An aspartate on the helical surface of small ribosomal subunit protein bS20, from Dadabacteria bacterium, draws hydrogen bonds from the CDR2 loop of the starting nanobody. Every structure and binding effect described here is predicted by computation, not measured.

The target sequence: MGLRTKSAQKKHRQNLKRRERNRFVTSTLKTKIKRYSEVVENEDIEQSQTLLKELVSLTDKAATKGVIHKKKASRYVSRFSKKLSDLSQSAGS

The starting nanobody: QVQLQESGGGLVQPGGSLRLSCAASGSVDSIDFNGWYRQPPGKQREWVATITKSGTLYYADSVKGRFAISRDNAKNTVYLQMNDLKPEDTAVYYCNAVYESGLSWGQGTQVTVSS

The predicted pose of the binder on its target:
Amino acid sequence: MGLRTKSAQKKHRQNLKRRERNRFVTSTLKTKIKRYSEVVENEDIEQSQTLLKELVSLTDKAATKGVIHKKKASRYVSRFSKKLSDLSQSAGS
Amino acid sequence: QVQLQESGGGLVQPGGSLRLSCAASGSVDSIDFNGWYRQPPGKQREWVATITKSGTLYYADSVKGRFAISRDNAKNTVYLQMNDLKPEDTAVYYCNAVYESGLSWGQGTQVTVSS
Repeated sequence: MGLRTKSAQKKHRQNLKRRERNRFVTSTLKTKIKRYSEVVENEDIEQSQTLLKELVSLTDKAATKGVIHKKKASRYVSRFSKKLSDLSQSAGS
Repeated sequence: QVQLQESGGGLVQPGGSLRLSCAASGSVDSIDFNGWYRQPPGKQREWVATITKSGTLYYADSVKGRFAISRDNAKNTVYLQMNDLKPEDTAVYYCNAVYESGLSWGQGTQVTVSS
């Protein structure tokens, strides 16, 4: 009886906190991905490198905390890495 | 500034194995992550694998389960263990390092998988 009511209330608070964290992390990722795409399109190599570093770090943290699945993290890293590689080849011509 | 030197490429039969090495020198403490890429004949360079500073590993779907990226921090060297090699793995393999002030690429090492 007491375990059900107190334990359920604690679980509910923890779930709400987890949802808020997940939304923040996901929103932050989406914003930085959009910015990275813009910076790469503008051929700003220095900013692209800086944003790539931040995005890989955020993606790795999100996967470790279970905010995104590791397969999704792999697809993100693939996409970010390909964009920078393409930019670096084009700039080096 | 970080300098990279690849080694370990060569000619191998289908089903064979090779281990590529990528030795880093210079400002190696600033490296945030390392990656392996490959450029097949007549194609654009494509991503293969990444190892982050924290040690998390990421792989392209085409190599997952066959290739393994690893790092020896004492030697400042990143490895790519390539198993069950196939003719489509034939490419020039490049390593890179992304660090605070830039991005460095190695010169590449040729891997040829042919009977």

Numbering is sequential along each chain, not by antibody convention, and the aspartate is target D60. The starting nanobody is the first running best.

## Mutant 1

Problem: In CDR2, T56 hydrogen-bonds to target D60 and rests against it. What does T56S do?

Solution: It is predicted to bind better and becomes the running best. S56 keeps the hydrogen bond, and binder Y58 now packs against D60. Removing the methyl group may let the loop settle around the aspartate.

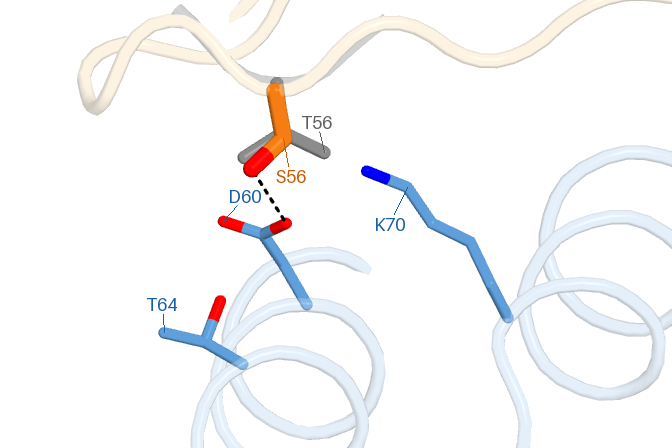
T56S near target D60, T64 and K70, with the old side chain gray, the new one orange and target residues blue. Each close-up shows one of several predicted models, with close polar atoms joined by dashes; some don't hold up in repeat predictions, and the text doesn't count them.

## Mutant 2

Problem: D32 (CDR1) forms a salt bridge with target K53, T50 (CDR2) grazes V77, and L103 (CDR3) lies against Q49 and L84. Y58 (CDR2) hydrogen-bonds to target D60 and covers A73, S74 and V77. How do D32W, T50L, Y58N and L103H fare together?

Solution: The mutant underperforms badly in silico and is dropped. It has no reliable pose, but losing a charge pair and an aromatic ring is plausibly costly.

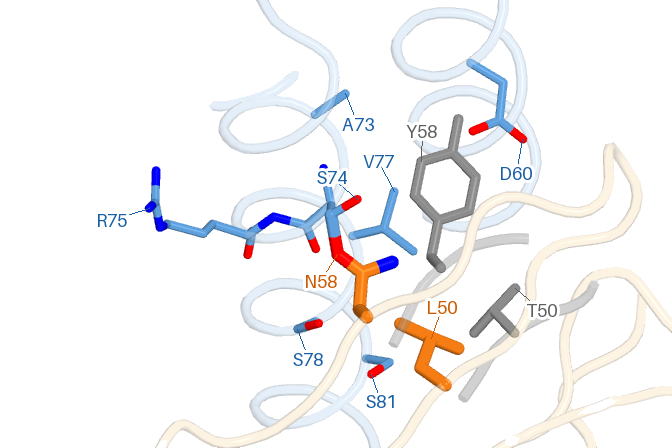
Y58N and T50L near target D60, A73, S74, V77 and S81.

## Mutant 3

Problem: In CDR2, T52 and S56 hydrogen-bond to target D60, and Y59 brushes S74. Binder L103 meets target Q49 and L84. What follows from T52Y, S56Q, Y59N and L103G?

Solution: The set is predicted to be strongly deleterious, and the running best stands. The binding geometry is uncertain. Larger side chains might crowd D60, while glycine offers L84 no side chain.

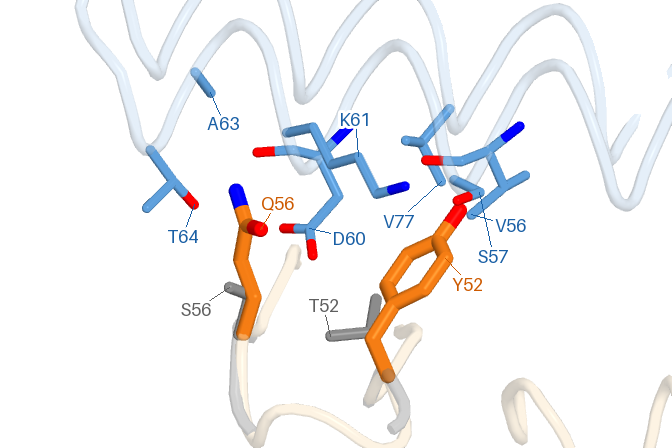
T52Y and S56Q, overlaid on the earlier design's pose, near target V56, D60 and T64.

## Mutant 4

Problem: In CDR2, T52 hydrogen-bonds to target D60 and L57 skims K70. In CDR3, E100 forms a salt bridge with target K53, and L103 contacts Q49 and L84. What do T52V, L57T, E100G and L103I do?

Solution: This is a far better predicted binder, and all four substitutions enter the running best. V52 lies against D60 without a hydrogen bond, T57 makes a backbone hydrogen bond to K70, and binder Y58 also reaches K70. I103 keeps leucine's partners, while G100 gives up the salt bridge. A better-seated CDR2 may outweigh the lost bonds, though no single substitution can take the credit.

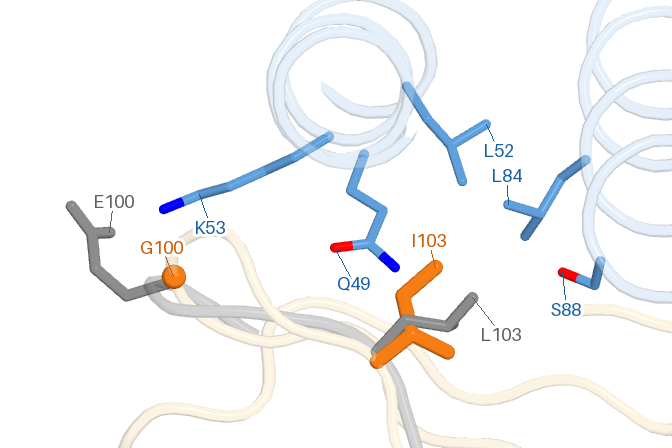
L103I and E100G near target Q49, K53 and L84.

## Mutant 5

Problem: D29 (CDR1) has no lasting target contact, and G102 (CDR3) grazes target Q49. Binder V52 rests on D60, and T57 bonds to K70. What is the effect of D29S, V52T, T57L and G102R?

Solution: They are predicted to destabilize the complex greatly and are not kept. S29 stays unengaged and R102 gains a backbone hydrogen bond to Q49. However, T52 only skims target V56 and D60, L57 leaves K70, and framework Q39 loses its hydrogen bond to target Q89. The two CDR2 reversions are the likely cause.

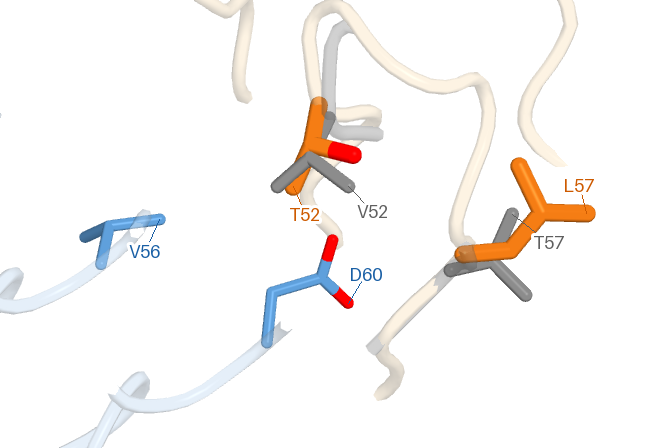
V52T and T57L near target V56 and D60.

## Mutant 6

Problem: Binder Y58 bonds to target D60 and spans K70, A73, S74 and V77. Binder T50 lightly contacts V77 and S81, as G102 does Q49. How do T50S, Y58R and G102Q perform?

Solution: The mutant is predicted to bind far worse, so the running best remains. It cannot be placed with confidence. Flexible arginine may be a poor substitute for a flat ring, especially beside positively charged K70.

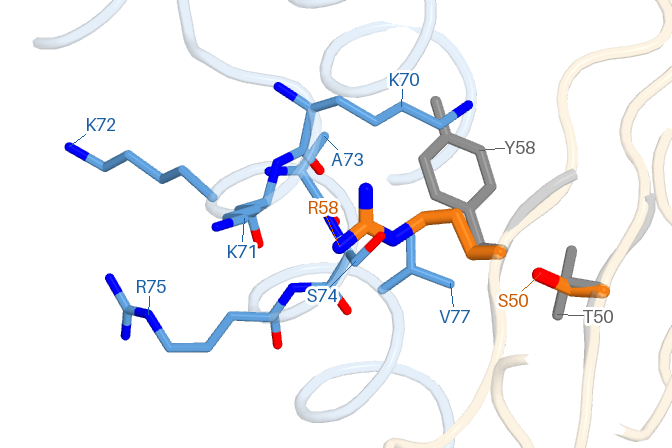
Y58R and T50S, overlaid on the earlier design's pose, near target K70, A73, S74 and V77.

## Mutant 7

Problem: In CDR3, V98 scarcely reaches target L52 and K53, and G102 brushes Q49. Binder D29 has no steady partner. What comes of D29S, V98M and G102R?

Solution: The trio outperforms the running best in silico and is carried forward. M98 lies against target Q49, L52 and K53, whereas S29 remains free and R102 only grazes Q49. Methionine's longer nonpolar chain may fill space that valine leaves, but this mutant alone cannot separate the three.

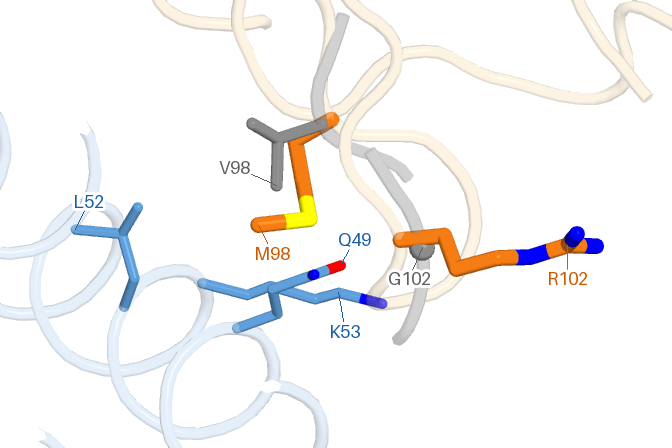
V98M and G102R near target Q49, L52 and K53.

## Mutant 8

Problem: In CDR2, S54 and S56 hydrogen-bond to target D60, and T57 has a backbone bond to K70. What do S54N, S56N and T57Y change?

Solution: They are predicted to be neutral and are not adopted. Both asparagines bond to D60, N56 also bonds to target T64, and binder S101 settles against target T50. Y57 retains the backbone bond. Preserving the existing bonds probably matters more than adding these contacts.

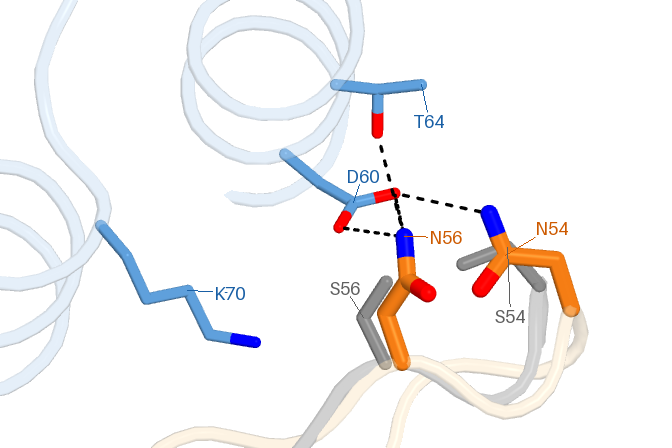
S56N and S54N near target D60, T64 and K70.

## Mutant 9

Problem: Binder T50 and Y58 both lean on target V77, and Y58 also bonds to D60. Binder Y59 skims S74, and S101 (CDR3) skims target Q49, T50 and K53. What about T50E, Y58F, Y59Q and S101T?

Solution: The result is a much poorer predicted binder and is set aside. No dependable pose emerges. Phenylalanine lacks the hydroxyl for bonding to D60, and glutamate would put a charge beside nonpolar V77, so either could contribute.

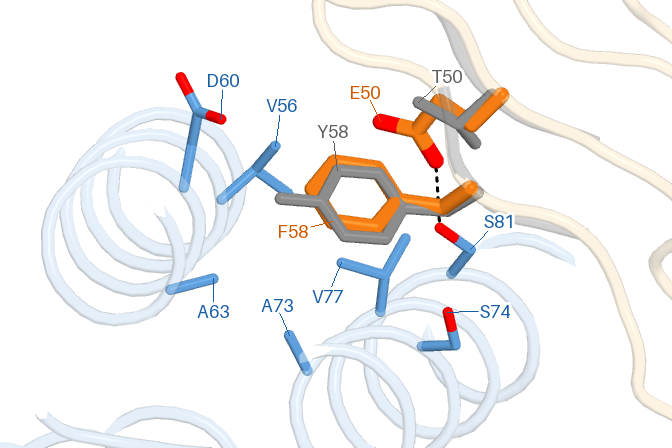
Y58F and T50E near target D60, A73, S74 and V77.

## Mutant 10

Problem: Binder V52 rests against target D60, T57 bonds to K70, and R102 grazes Q49. How do V52N, T57E and R102N compare?

Solution: They underperform by a wide margin in silico, leaving the running best unchanged. Without a trustworthy pose the cause is unclear, though asparagine may not reproduce valine's fit.

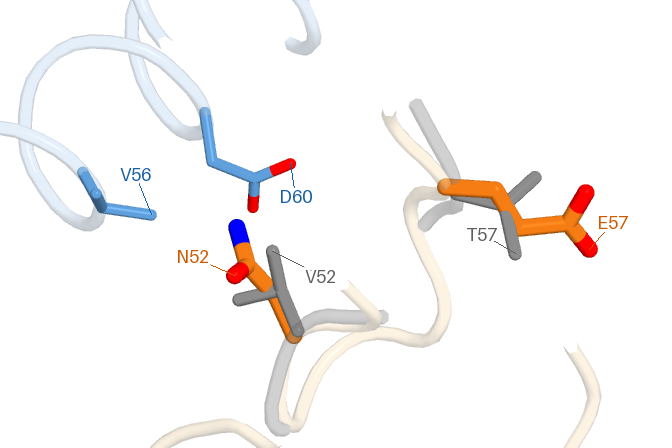
V52N and T57E near target V56 and D60.

## Mutant 11

Problem: V28 (CDR1) has no steady target contact. Binder V52 meets D60, T57 bonds to K70, and M98 covers Q49, L52 and K53. What do V28T, V52T, T57L and M98D yield?

Solution: The combination is predicted to be highly deleterious and is discarded. Its pose is unresolved. It repeats the CDR2 reversions of mutant 5, and a short, charged aspartate probably suits target L52 poorly.

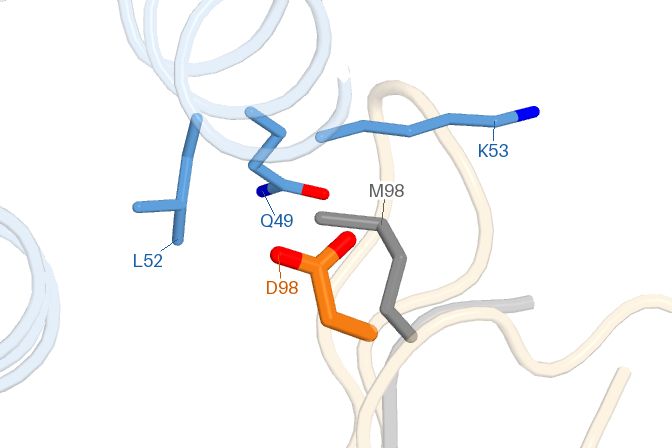
M98D, overlaid on the earlier design's pose, near target Q49, L52 and K53.

## Mutant 12

Problem: Binder M98 lies across target Q49, L52 and K53. What does M98V do alone?

Solution: It is predicted to bind far worse, so methionine stays. V98 merely brushes K53. Binder F33 gains contact with K53, but framework R45 and W105 lose their packing against target Q89 and S85, respectively. This isolates position 98 and suggests that methionine's reach helps seat the wider interface.

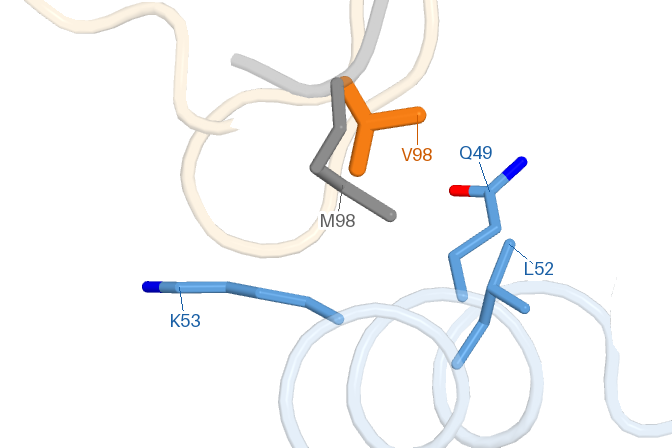
M98V near target Q49, L52 and K53.

## Mutant 13

Problem: Binder S54 hydrogen-bonds to target D60. What is the effect of S54Y?

Solution: It performs about the same in silico, and the running best keeps serine. Y54 makes no lasting target contact. This bond therefore seems dispensable, perhaps because binder S56 and Y58 still serve the aspartate.

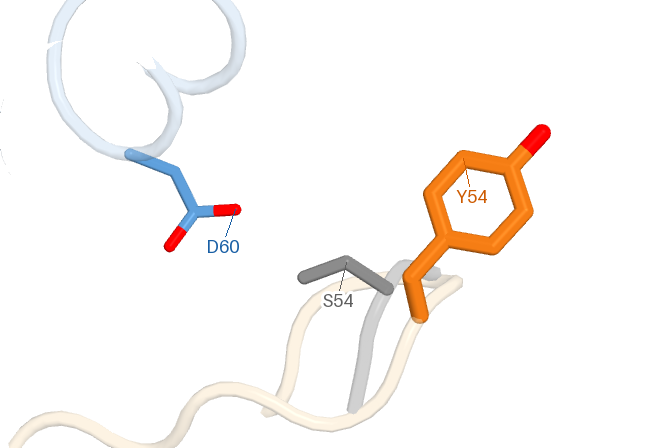
S54Y near target D60.

## Mutant 14

Problem: Binder S101 lightly contacts target Q49, T50 and K53. What does S101T do?

Solution: The substitution is predicted to be neutral and is not retained. T101 only grazes target Q49 and T50, so its extra methyl group apparently finds little to pack against.

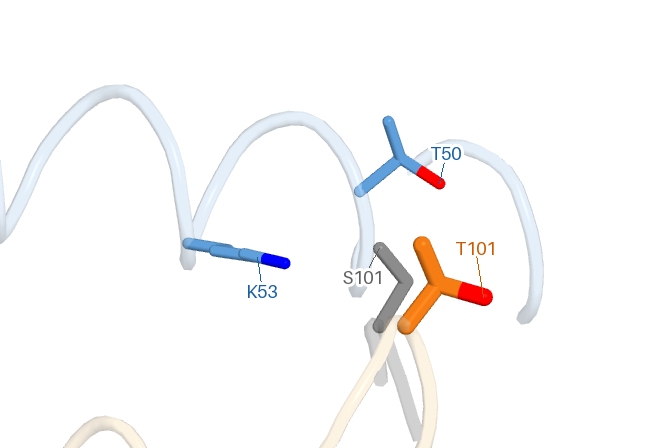
S101T near target T50 and K53.

## Mutant 15

Problem: F33 (CDR1) sits against target L52 and V56. Binder V52 meets D60, M98 covers Q49, L52 and K53, and S101 skims the target nearby. How do F33W, V52Y, M98D and S101T fare?

Solution: They are predicted to destabilize the complex severely, and none is kept. No pose is reliable. Since S101T alone is neutral, crowding by the larger rings or the loss of methionine is the likelier cause.

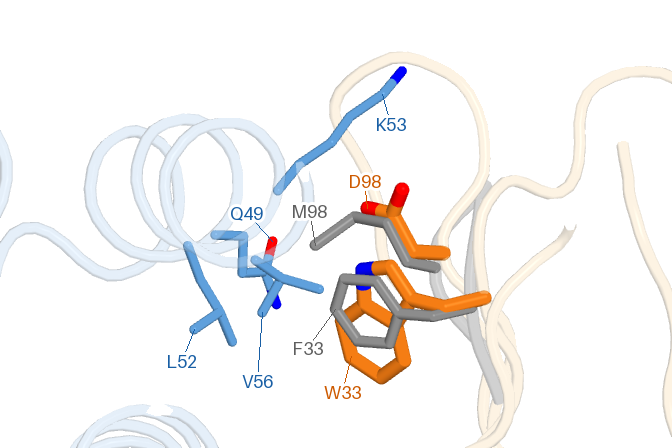
F33W and M98D near target Q49, L52, K53 and V56.

## Mutant 16

Problem: Binder S56 and Y58 bond to target D60, and Y58 also covers K70, A73, S74 and V77. Binder S101 brushes target Q49, T50 and K53. What follows from S56G, Y58K and S101K?

Solution: This is a far poorer predicted binder, and the running best holds. Its placement is uncertain. Losing the ring and both hydroxyls at D60 may hurt, as may bringing lysines near target K70 and K53.

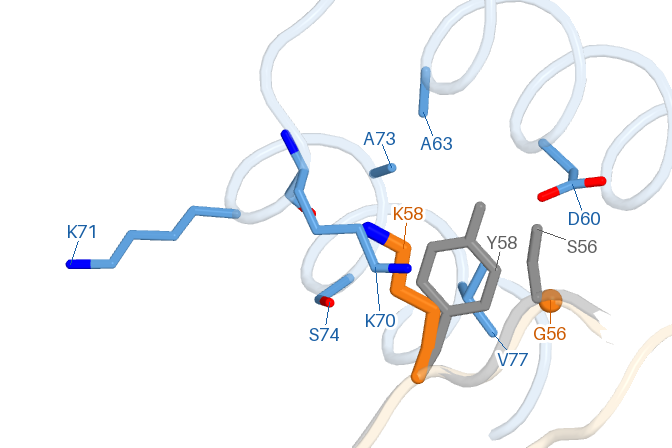
Y58K and S56G, overlaid on the earlier design's pose, near target D60, K70, A73 and V77.

## What the target wants

The overall best is mutant 7, a far better predicted binder than the start. It carries D29S, T52V, T56S, L57T, V98M, E100G, G102R and L103I.

Its sequence: QVQLQESGGGLVQPGGSLRLSCAASGSVSSIDFNGWYRQPPGKQREWVATIVKSGSTYYADSVKGRFAISRDNAKNTVYLQMNDLKPEDTAVYYCNAMYGSRISWGQGTQVTVSS

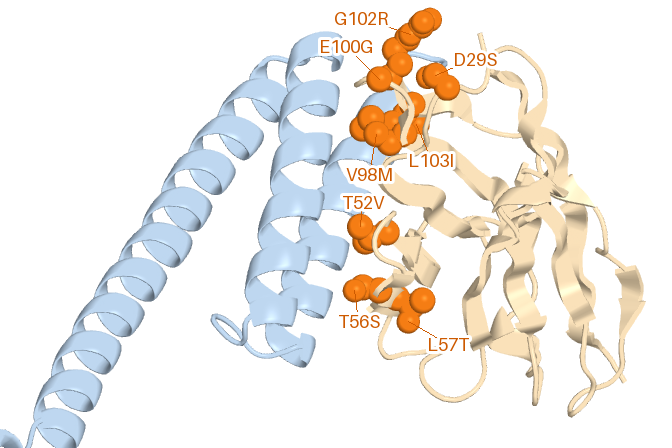
The final complex, with the target pale blue, the binder pale orange and side chains that differ from the start as orange spheres.

The predictions favor a CDR2 that offers hydrogen-bond donors to target D60. That means a small polar residue at binder position 56 and tyrosine at 58, whose ring also covers target K70, A73, S74 and V77. They also favor valine at 52 and a backbone bond from 57 to K70, while position 54 is permissive. The evidence for 52, 57 and 58 comes only from combined substitutions.

In CDR3, the clearest preference is for long, nonpolar methionine at 98, against target Q49, L52 and K53. Binder F33 and I103 add nonpolar packing nearby, D32 pairs with K53, and framework Y37, W47 and W105 line the target helix from V77 to S88.

The predictions argue against shortening M98 and, less directly, against placing a charge there, replacing Y58, or putting polar or bulky residues at binder position 52.